The target was a GNAT family N-acetyltransferase.

Target sequence: METHRNESEPLIDVAALSADTRYRLVRFRGHGTEPLDEQEFRAEAGRFFPAIDLDDPEQVHWADHPWEWPAWRPGEA

Starting nanobody (VHH), numbered sequentially along the chain: QLQLVESGGGLVQAGGSMRLSCAASRNIFLFEMGWHRQAPGKQRELVAKIDFFDAYYADSVKGRFTISRDNTKNTVYLQMNSLKVEDTAVYYCAAYDFRGKEEYWGQGTQVTVSS

In silico complex, binder last:
Amino acid sequence: METHRNESEPLIDVAALSADTRYRLVRFRGHGTEPLDEQEFRAEAGRFFPAIDLDDPEQVHWADHPWEWPAWRPGEA
Amino acid sequence: QLQLVESGGGLVQAGGSMRLSCAASRNIFLFEMGWHRQAPGKQRELVAKIDFFDAYYADSVKGRFTISRDNTKNTVYLQMNSLKVEDTAVYYCAAYDFRGKEEYWGQGTQVTVSS
């Protein structure tokens, strides 16, 4: 059976939205994983990948809810 | 802070299996969780680590050990199969907080593999 690499690996993966935090966990290919708010996400994405198109689903993969961040919850540190 | 408590260590024959557990005192969704070990006379070494996306394994344990997490129980596991005498060590659970830039460590659990 022939095996092909049919999966393109995005430059950025954003983990599922979680109500337990105001951040989303973001993986940057070749750079690591960070919990970021939206402003930080845009800044770090541009820093690591200056030519990235953040709206290109082949470059940025969202597990769910693209461009949504959890609401701030009172009592979270 | 984050408290980590390891369990599941003990004595096992070579070729056997053992599962370690690490219970965290709060949710671990945004942490990088890991297992390290320190054998007598050696430096502490990374064994495996896991975040939401990926798991990483040291070359010496690839194919034999599996790290996993259960976020609903705030628990991380290390399944150790095909154990060897050289796997004998104190195993430590560790967590890294990317926001706070802080590391947290458990007290360790002894794993002894006898021939």

All structures here were predicted, and all effects on binding were computed from those models rather than measured.

## Round 1: F53P

The mutation F53P, in the nanobody's CDR2, left predicted affinity essentially unchanged. F53 had rested against target residues D13, V14, A15, L25, V26, R27 and T33, a surface made mostly of strands. The smaller proline reached only D13 and R27. However, the neighboring binder residue F52 picked up contacts with the target's D13 and V14, which may have compensated. The starting sequence remained the working design.

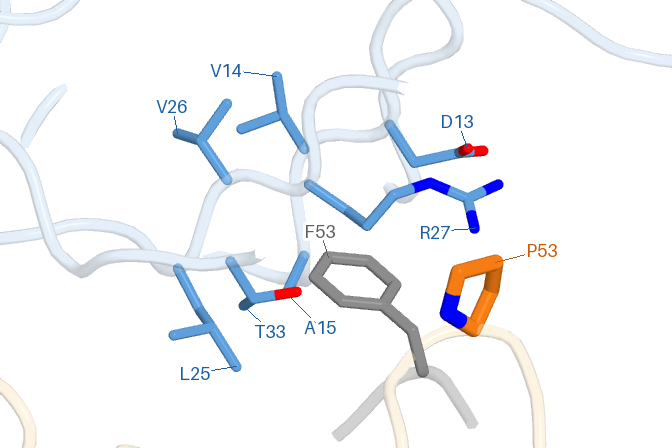
F53P near target D13, V14, A15, L25 and R27, with the old side chain gray, the new one orange and target residues blue. Only one of the repeated predictions is pictured each time, with dashes for its possible hydrogen bonds; the text follows the consensus of the predictions, so the two can differ.

## Round 2: L30W/F53Y

L30W/F53Y was predicted to diminish binding and was not kept. In CDR1, L30 had touched the target's T21 and L25, while F53 covered the adjoining strands. Both replacements were larger, so crowding was a possible cause. The variant could not be placed reliably on the target, leaving no new contacts against which to check that idea.

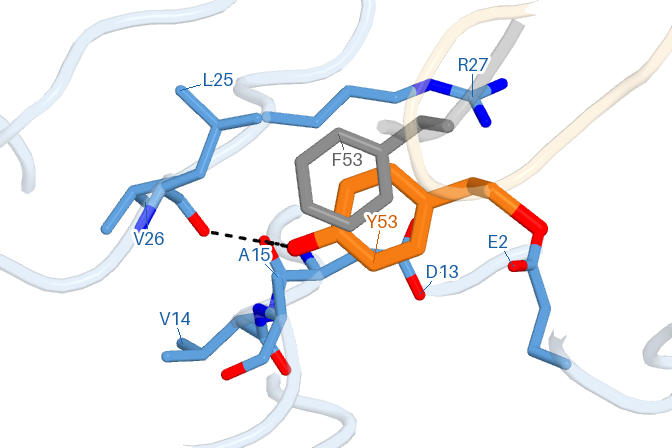
F53Y with target residues including D13, V14, A15, L25, V26 and R27.

## Round 3: F53Y/F98T

Predicted affinity decreased with F53Y/F98T, and the working design stayed as it was. F98, in CDR3, had lain against target T33 and P35. The pair added a hydroxyl to one contacting ring and replaced the other with a short, polar side chain. Either could have disturbed nonpolar packing, but the modelled complex was too uncertain to show how.

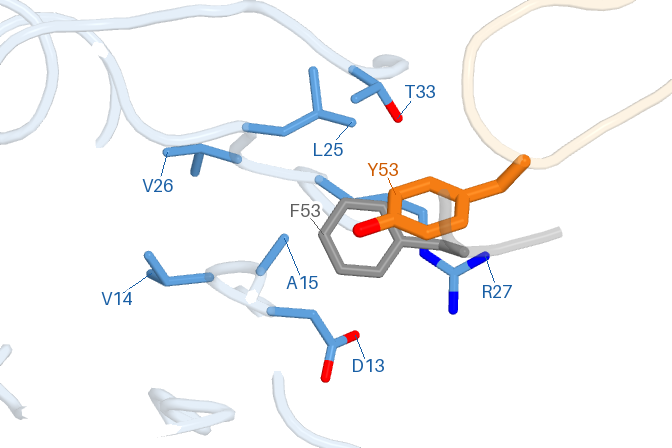
F53Y beside target D13 to A15, L25 to R27 and T33.

## Round 4: D51M/R99L

D51M/R99L brought a predicted loss and was set aside. The binder's D51 had only grazed target T33. Its R99 had been much more involved, lying against target Y23 and P35, hydrogen bonding to Y23 and the P35 backbone, and forming a salt bridge with E40. A leucine side chain can make none of those polar interactions, which offered a plausible explanation. No dependable arrangement emerged, though, and D51M may have contributed.

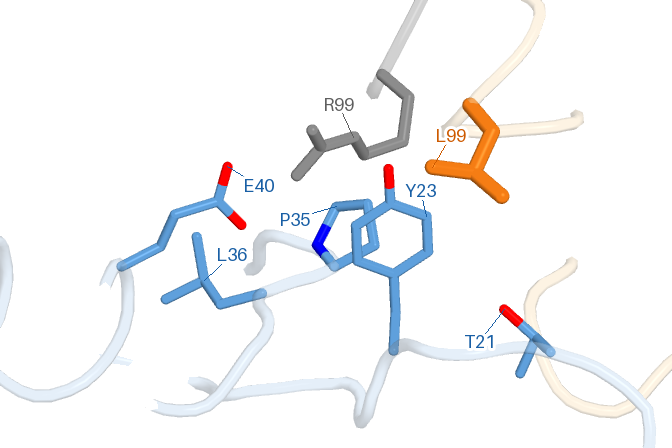
R99L with target T21, Y23, P35, L36 and E40.

## Round 5: F29Y/R99K

F29Y/R99K was predicted to boost binding, and the variant became the working design. In CDR1, F29 had contacted only target S18. Y29 nestled against S18, T21, R24 and L25 and formed hydrogen bonds to the backbone of A16 and L25. In CDR3, K99 kept the hydrogen bond to target Y23 and the packing with Y23 and P35, but gave up the E40 salt bridge and the bond to the P35 backbone.

The contacts suggested that tyrosine supplied the gain, its hydroxyl anchoring the ring to the target's main chain, although neither mutation was tried alone.

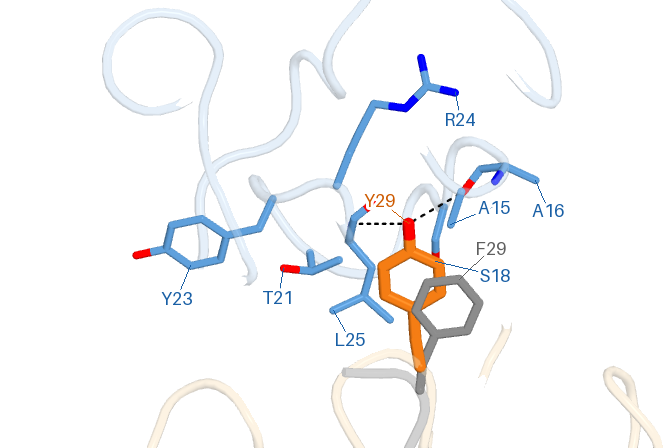
F29Y among target A16, S18, T21, R24 and L25.

## Round 6: F53I/F98L

F53I/F98L made no appreciable difference to predicted affinity and was not adopted. I53 retained only target D13 and R27, while L98 held on to L25 and P35 but lost T33. As in round 1, the binder's F52 spread its contacts, this time to target D13, V26 and R27. Smaller nonpolar side chains could evidently be accommodated, perhaps helped by an aromatic neighbor filling in.

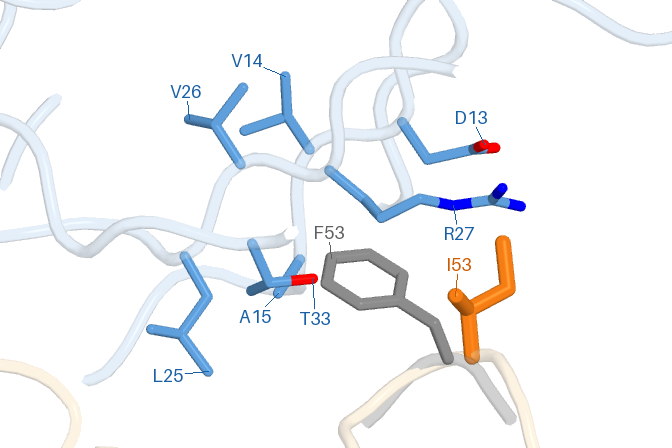
F53I alongside target D13, A15, L25, V26 and R27.

## Round 7: F53N/F98N

With F53N/F98N, predicted affinity decreased sharply, and the pair was discarded. The phenylalanines had together covered a target surface running from D13 and A15 across L25 to P35. The asparagine variant found no trustworthy position on it. Since isoleucine and leucine had been tolerated at the same sites, polarity seemed a likelier problem than the loss of the rings alone.

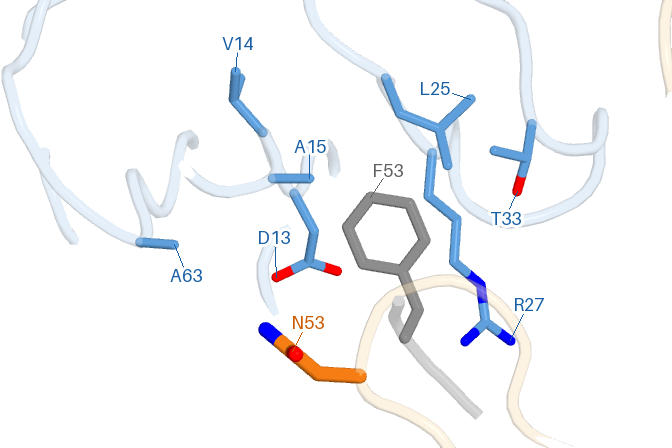
F53N with target residues including D13, V14, A15, L25, R27 and T33.

## Round 8: F31Y/F52Q

F31Y/F52Q produced a predicted gain, and both mutations entered the working design. Binder residue 31, in CDR1, made no consistent contact with the target as either phenylalanine or tyrosine. Q52 lay against target A15 and L25, just as F52 had, and the binder's Y29 lost its contact with target R24. The contacts did not explain the improvement, and neither mutation could be credited separately.

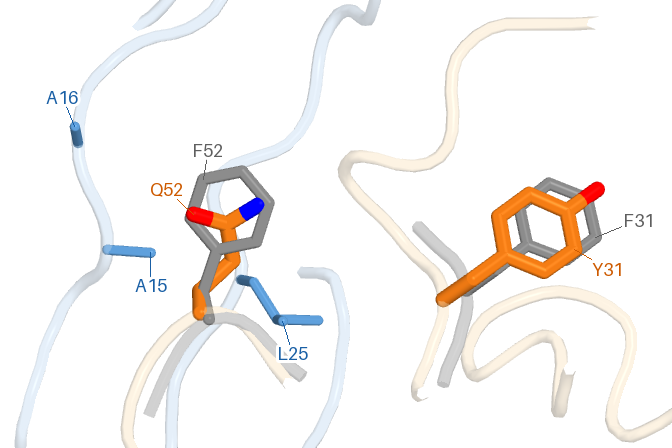
F31Y/F52Q shown with target A15, A16 and L25.

## Round 9: F53M/F98Y

A large predicted loss followed F53M/F98Y, so neither mutation was retained. M53 still reached target D13, A15, L25 and R27 but no longer V26. Y98 kept target L25 and T33 but lost P35, and in CDR1, N27 stopped packing against target D20. A flexible methionine and an added hydroxyl may have fitted this surface less well, though the contact changes looked modest for so large an effect.

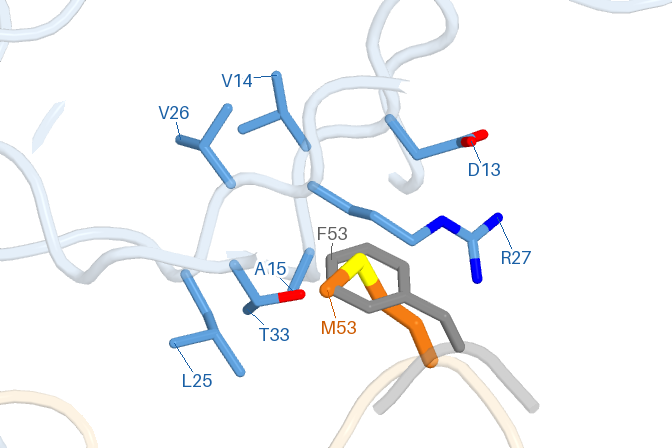
F53M near target D13, A15, L25, V26 and R27.

## Round 10: Y29N/L30N

Y29N/L30N decreased predicted affinity and was dropped. N29 touched and hydrogen bonded to target S18, but lost tyrosine's backbone bonds to A16 and L25 and its packing with T21 and L25. N30 bonded to target T21 and kept P35 while losing L25. Elsewhere, binder F53 gained target T33, and binder K99 lost its hydrogen bond to Y23. The new polar contacts apparently did not repay the loss of those made by the longer side chains.

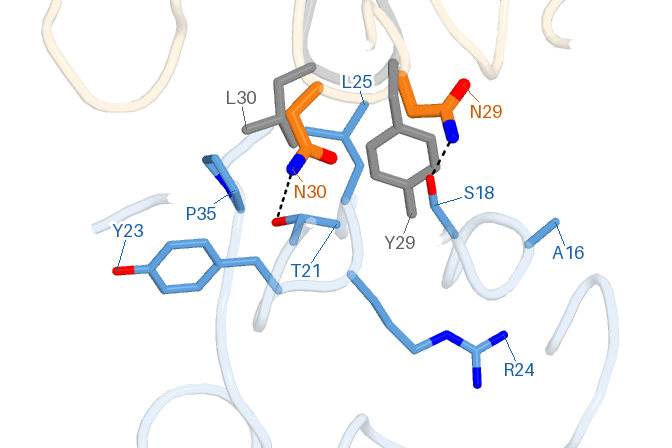
Y29N/L30N with target A16, S18, T21, L25 and P35.

## Round 11: Y29L/L30Q

Y29L/L30Q was predicted to diminish binding greatly, leaving the working design unchanged. L29 only brushed target S18 and L25 and had no hydroxyl to offer the backbone. Q30 met target T21 in place of L25 and P35. Together with round 10, this suggested that position 29 needed both reach and a hydrogen-bonding tip, although position 30 had turned polar in both variants and could share the blame.

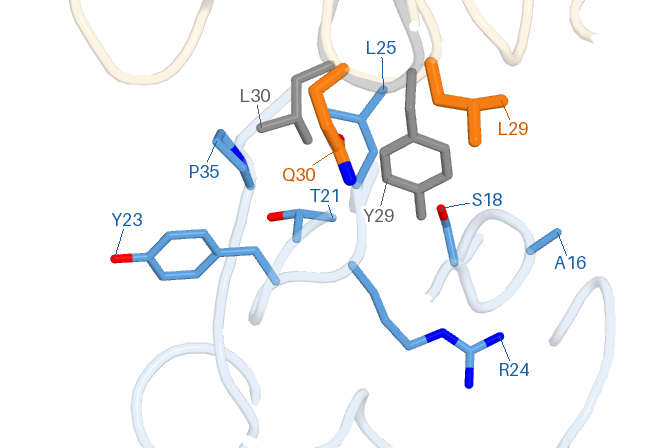
Y29L/L30Q beside target A16, S18, T21, L25 and P35.

## Round 12: F98T

On its own, F98T caused a large predicted loss and was rejected. F98 had spanned target L25, T33 and P35, whereas threonine made no lasting contact. The adjacent binder residue K99 also lost its hydrogen bond to target Y23. This single mutation isolated the importance of position 98, where a sizeable nonpolar side chain probably both covered the patch and steadied CDR3.

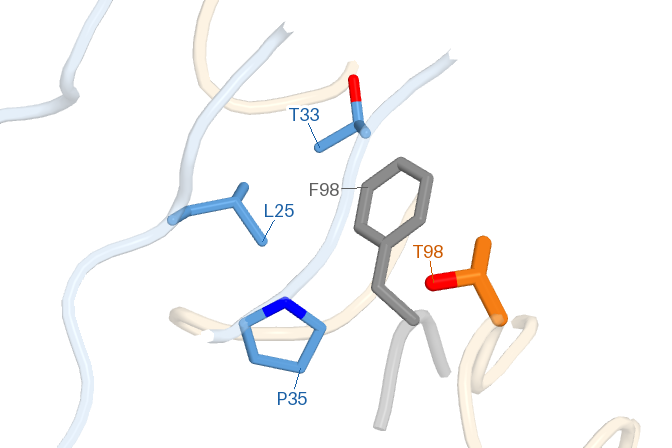
F98T with target L25, T33 and P35.

## Round 13: N27D/D54K

Predicted affinity decreased for N27D/D54K, which was not carried forward. The binder's N27 had touched and hydrogen bonded to target D20, and aspartate instead put a negative charge beside that acid. The binder's D54 had formed a salt bridge with target R27, and lysine set one positive charge near another. Repulsion was a likely cause at either site, but their shares could not be separated.

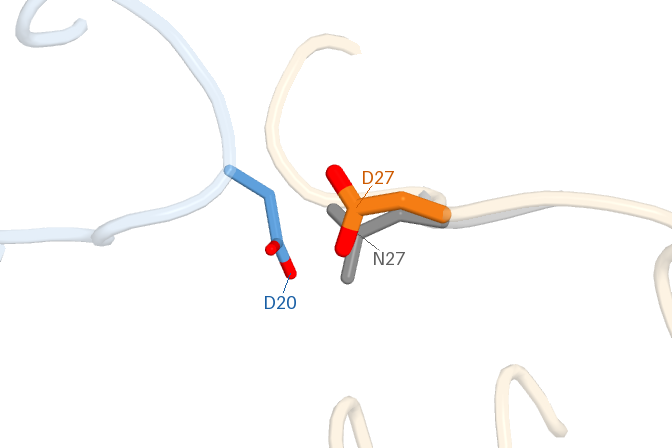
The binder's N27D next to target D20.

## Round 14: F53Y

F53Y alone sharply decreased predicted affinity, and phenylalanine stayed in the working design. F53 had sat against target D13, A15, L25, V26 and R27, but with tyrosine the complex could not be modelled with confidence. The extra hydroxyl may have lacked room or a hydrogen-bonding partner. The same substitution at position 29 had found backbone partners, illustrating how much a hydroxyl's value depends on its surroundings.

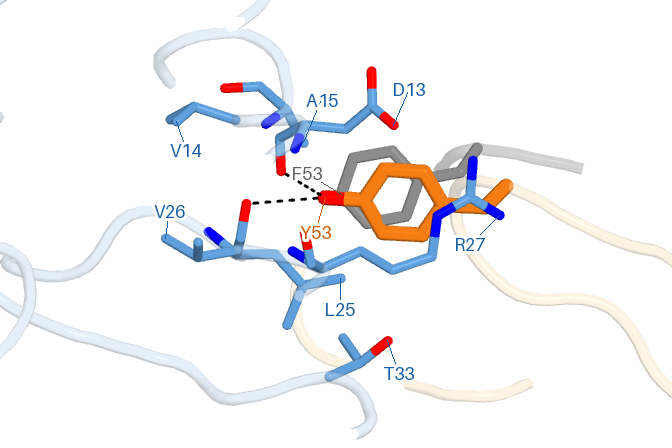
F53Y among target D13, A15, L25, V26 and R27.

## Round 15: F53T/F98N

F53T/F98N was predicted to diminish binding severely and was abandoned. It removed the ring lying on target A15, L25 and V26 as well as the one lying on L25, T33 and P35. The variant's placement was too doubtful for new contacts to be read. As in round 7, small polar side chains seemed poorly suited to these largely nonpolar patches.

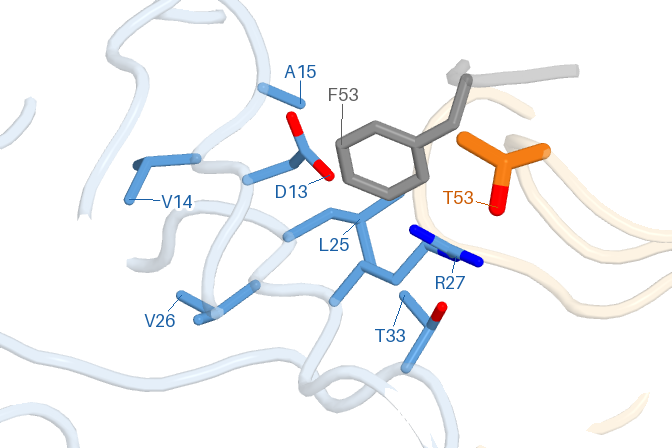
F53T near target D13 to A15, L25 to R27 and T33.

## Round 16: Q52E

Predicted affinity increased with Q52E, which joined the working design. Glutamate packed against target A15 and L25 as glutamine had, and the binder's Y29 regained its contact with target R24. The mutation added a negative charge with little change of shape, yet no new salt bridge appeared. A small shift in fit or longer-range electrostatics might have helped, but the contacts left the cause open.

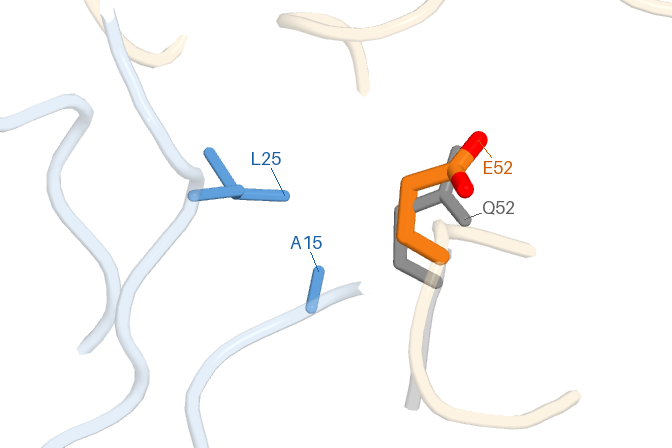
Q52E with target A15 and L25.

## Round 17: Y29P/D54F

Y29P/D54F led to a large predicted loss and was not kept. Y29 had contacted target A15, S18, T21, R24 and L25 and bonded to the backbone, whereas proline merely skimmed S18 and L25. F54 lay against target R27 but could not reproduce the salt bridge. Binder L30 gained target L25 and binder F53 gained T33, but this extra packing apparently fell well short of replacing the lost interactions.

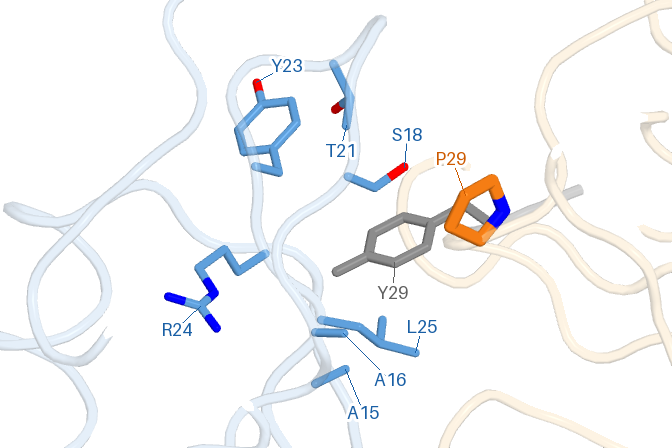
Y29P among target A15, A16, S18, T21, R24 and L25.

## Round 18: N27L/K101S

N27L/K101S was predicted to diminish binding, so the working design stood. The binder's L27 touched target D20 and T21 but could not make asparagine's hydrogen bond to D20. Binder residue 101 had no persistent target contact before or after, while F98 lost its packing with target P35. The missing hydrogen bond was one plausible cause, and an indirect effect of K101S on CDR3 was another.

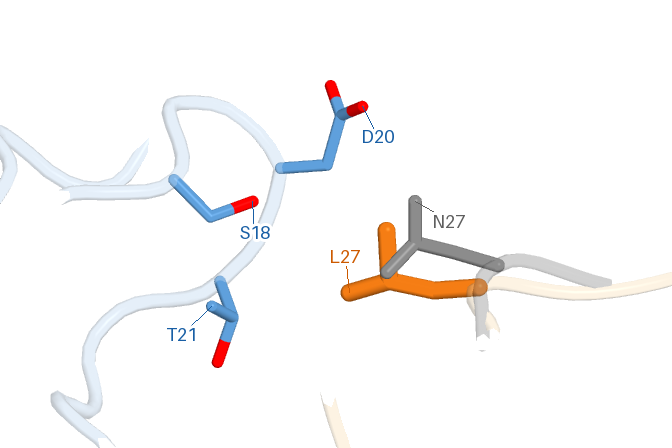
The binder's N27L with target S18, D20 and T21.

## The final design and what the target favors

The best design overall was the working design from round 16. It differed from the start by F29Y/F31Y/F52E/R99K and showed a large predicted gain over it, with a moderately confident modelled interface.

Final sequence: QLQLVESGGGLVQAGGSMRLSCAASRNIYLYEMGWHRQAPGKQRELVAKIDEFDAYYADSVKGRFTISRDNTKNTVYLQMNSLKVEDTAVYYCAAYDFKGKEEYWGQGTQVTVSS

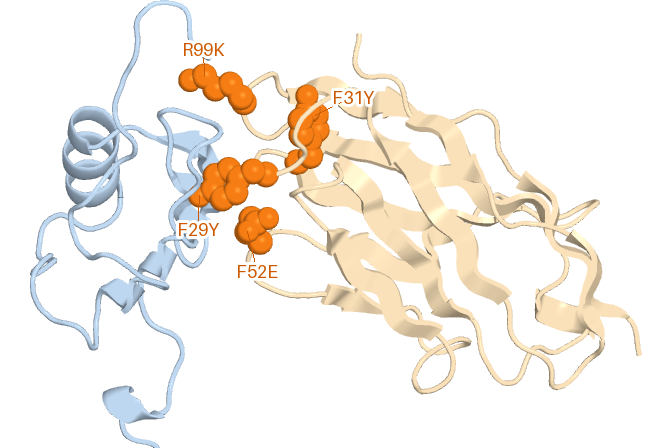
The whole final complex, with the target pale blue, the binder pale orange and side chains that differ from the start as orange spheres.

The predictions favored an interface carried by binder positions 29, 53 and 98, all gathered around target L25. At 29 they preferred tyrosine, which combined ring packing with hydrogen bonds to the backbone of target A16 and L25. At 53 and 98 they favored phenylalanine, covering the target's strands from D13 and V26 across to T33 and P35. Proline at 53, or isoleucine there with leucine at 98, was tolerated, but these were tried only while the binder still had F52 to fill in.

Around that core, the favored binder had N27 hydrogen bonding to target D20, D54 pairing with target R27, K99 bonding to target Y23, and a nonpolar L30 against target P35. Glutamate was preferred to glutamine at 52, for reasons that remained unclear.

The clearest things to avoid, each isolated by a single mutation, were tyrosine at 53 and threonine at 98. Paired mutations also argued against small polar residues at 53 and 98, methionine at 53 with tyrosine at 98, shorter side chains at 29, leucine in place of the hydrogen-bonding residues at 27 and 99, and like charges facing the target's D20 or R27.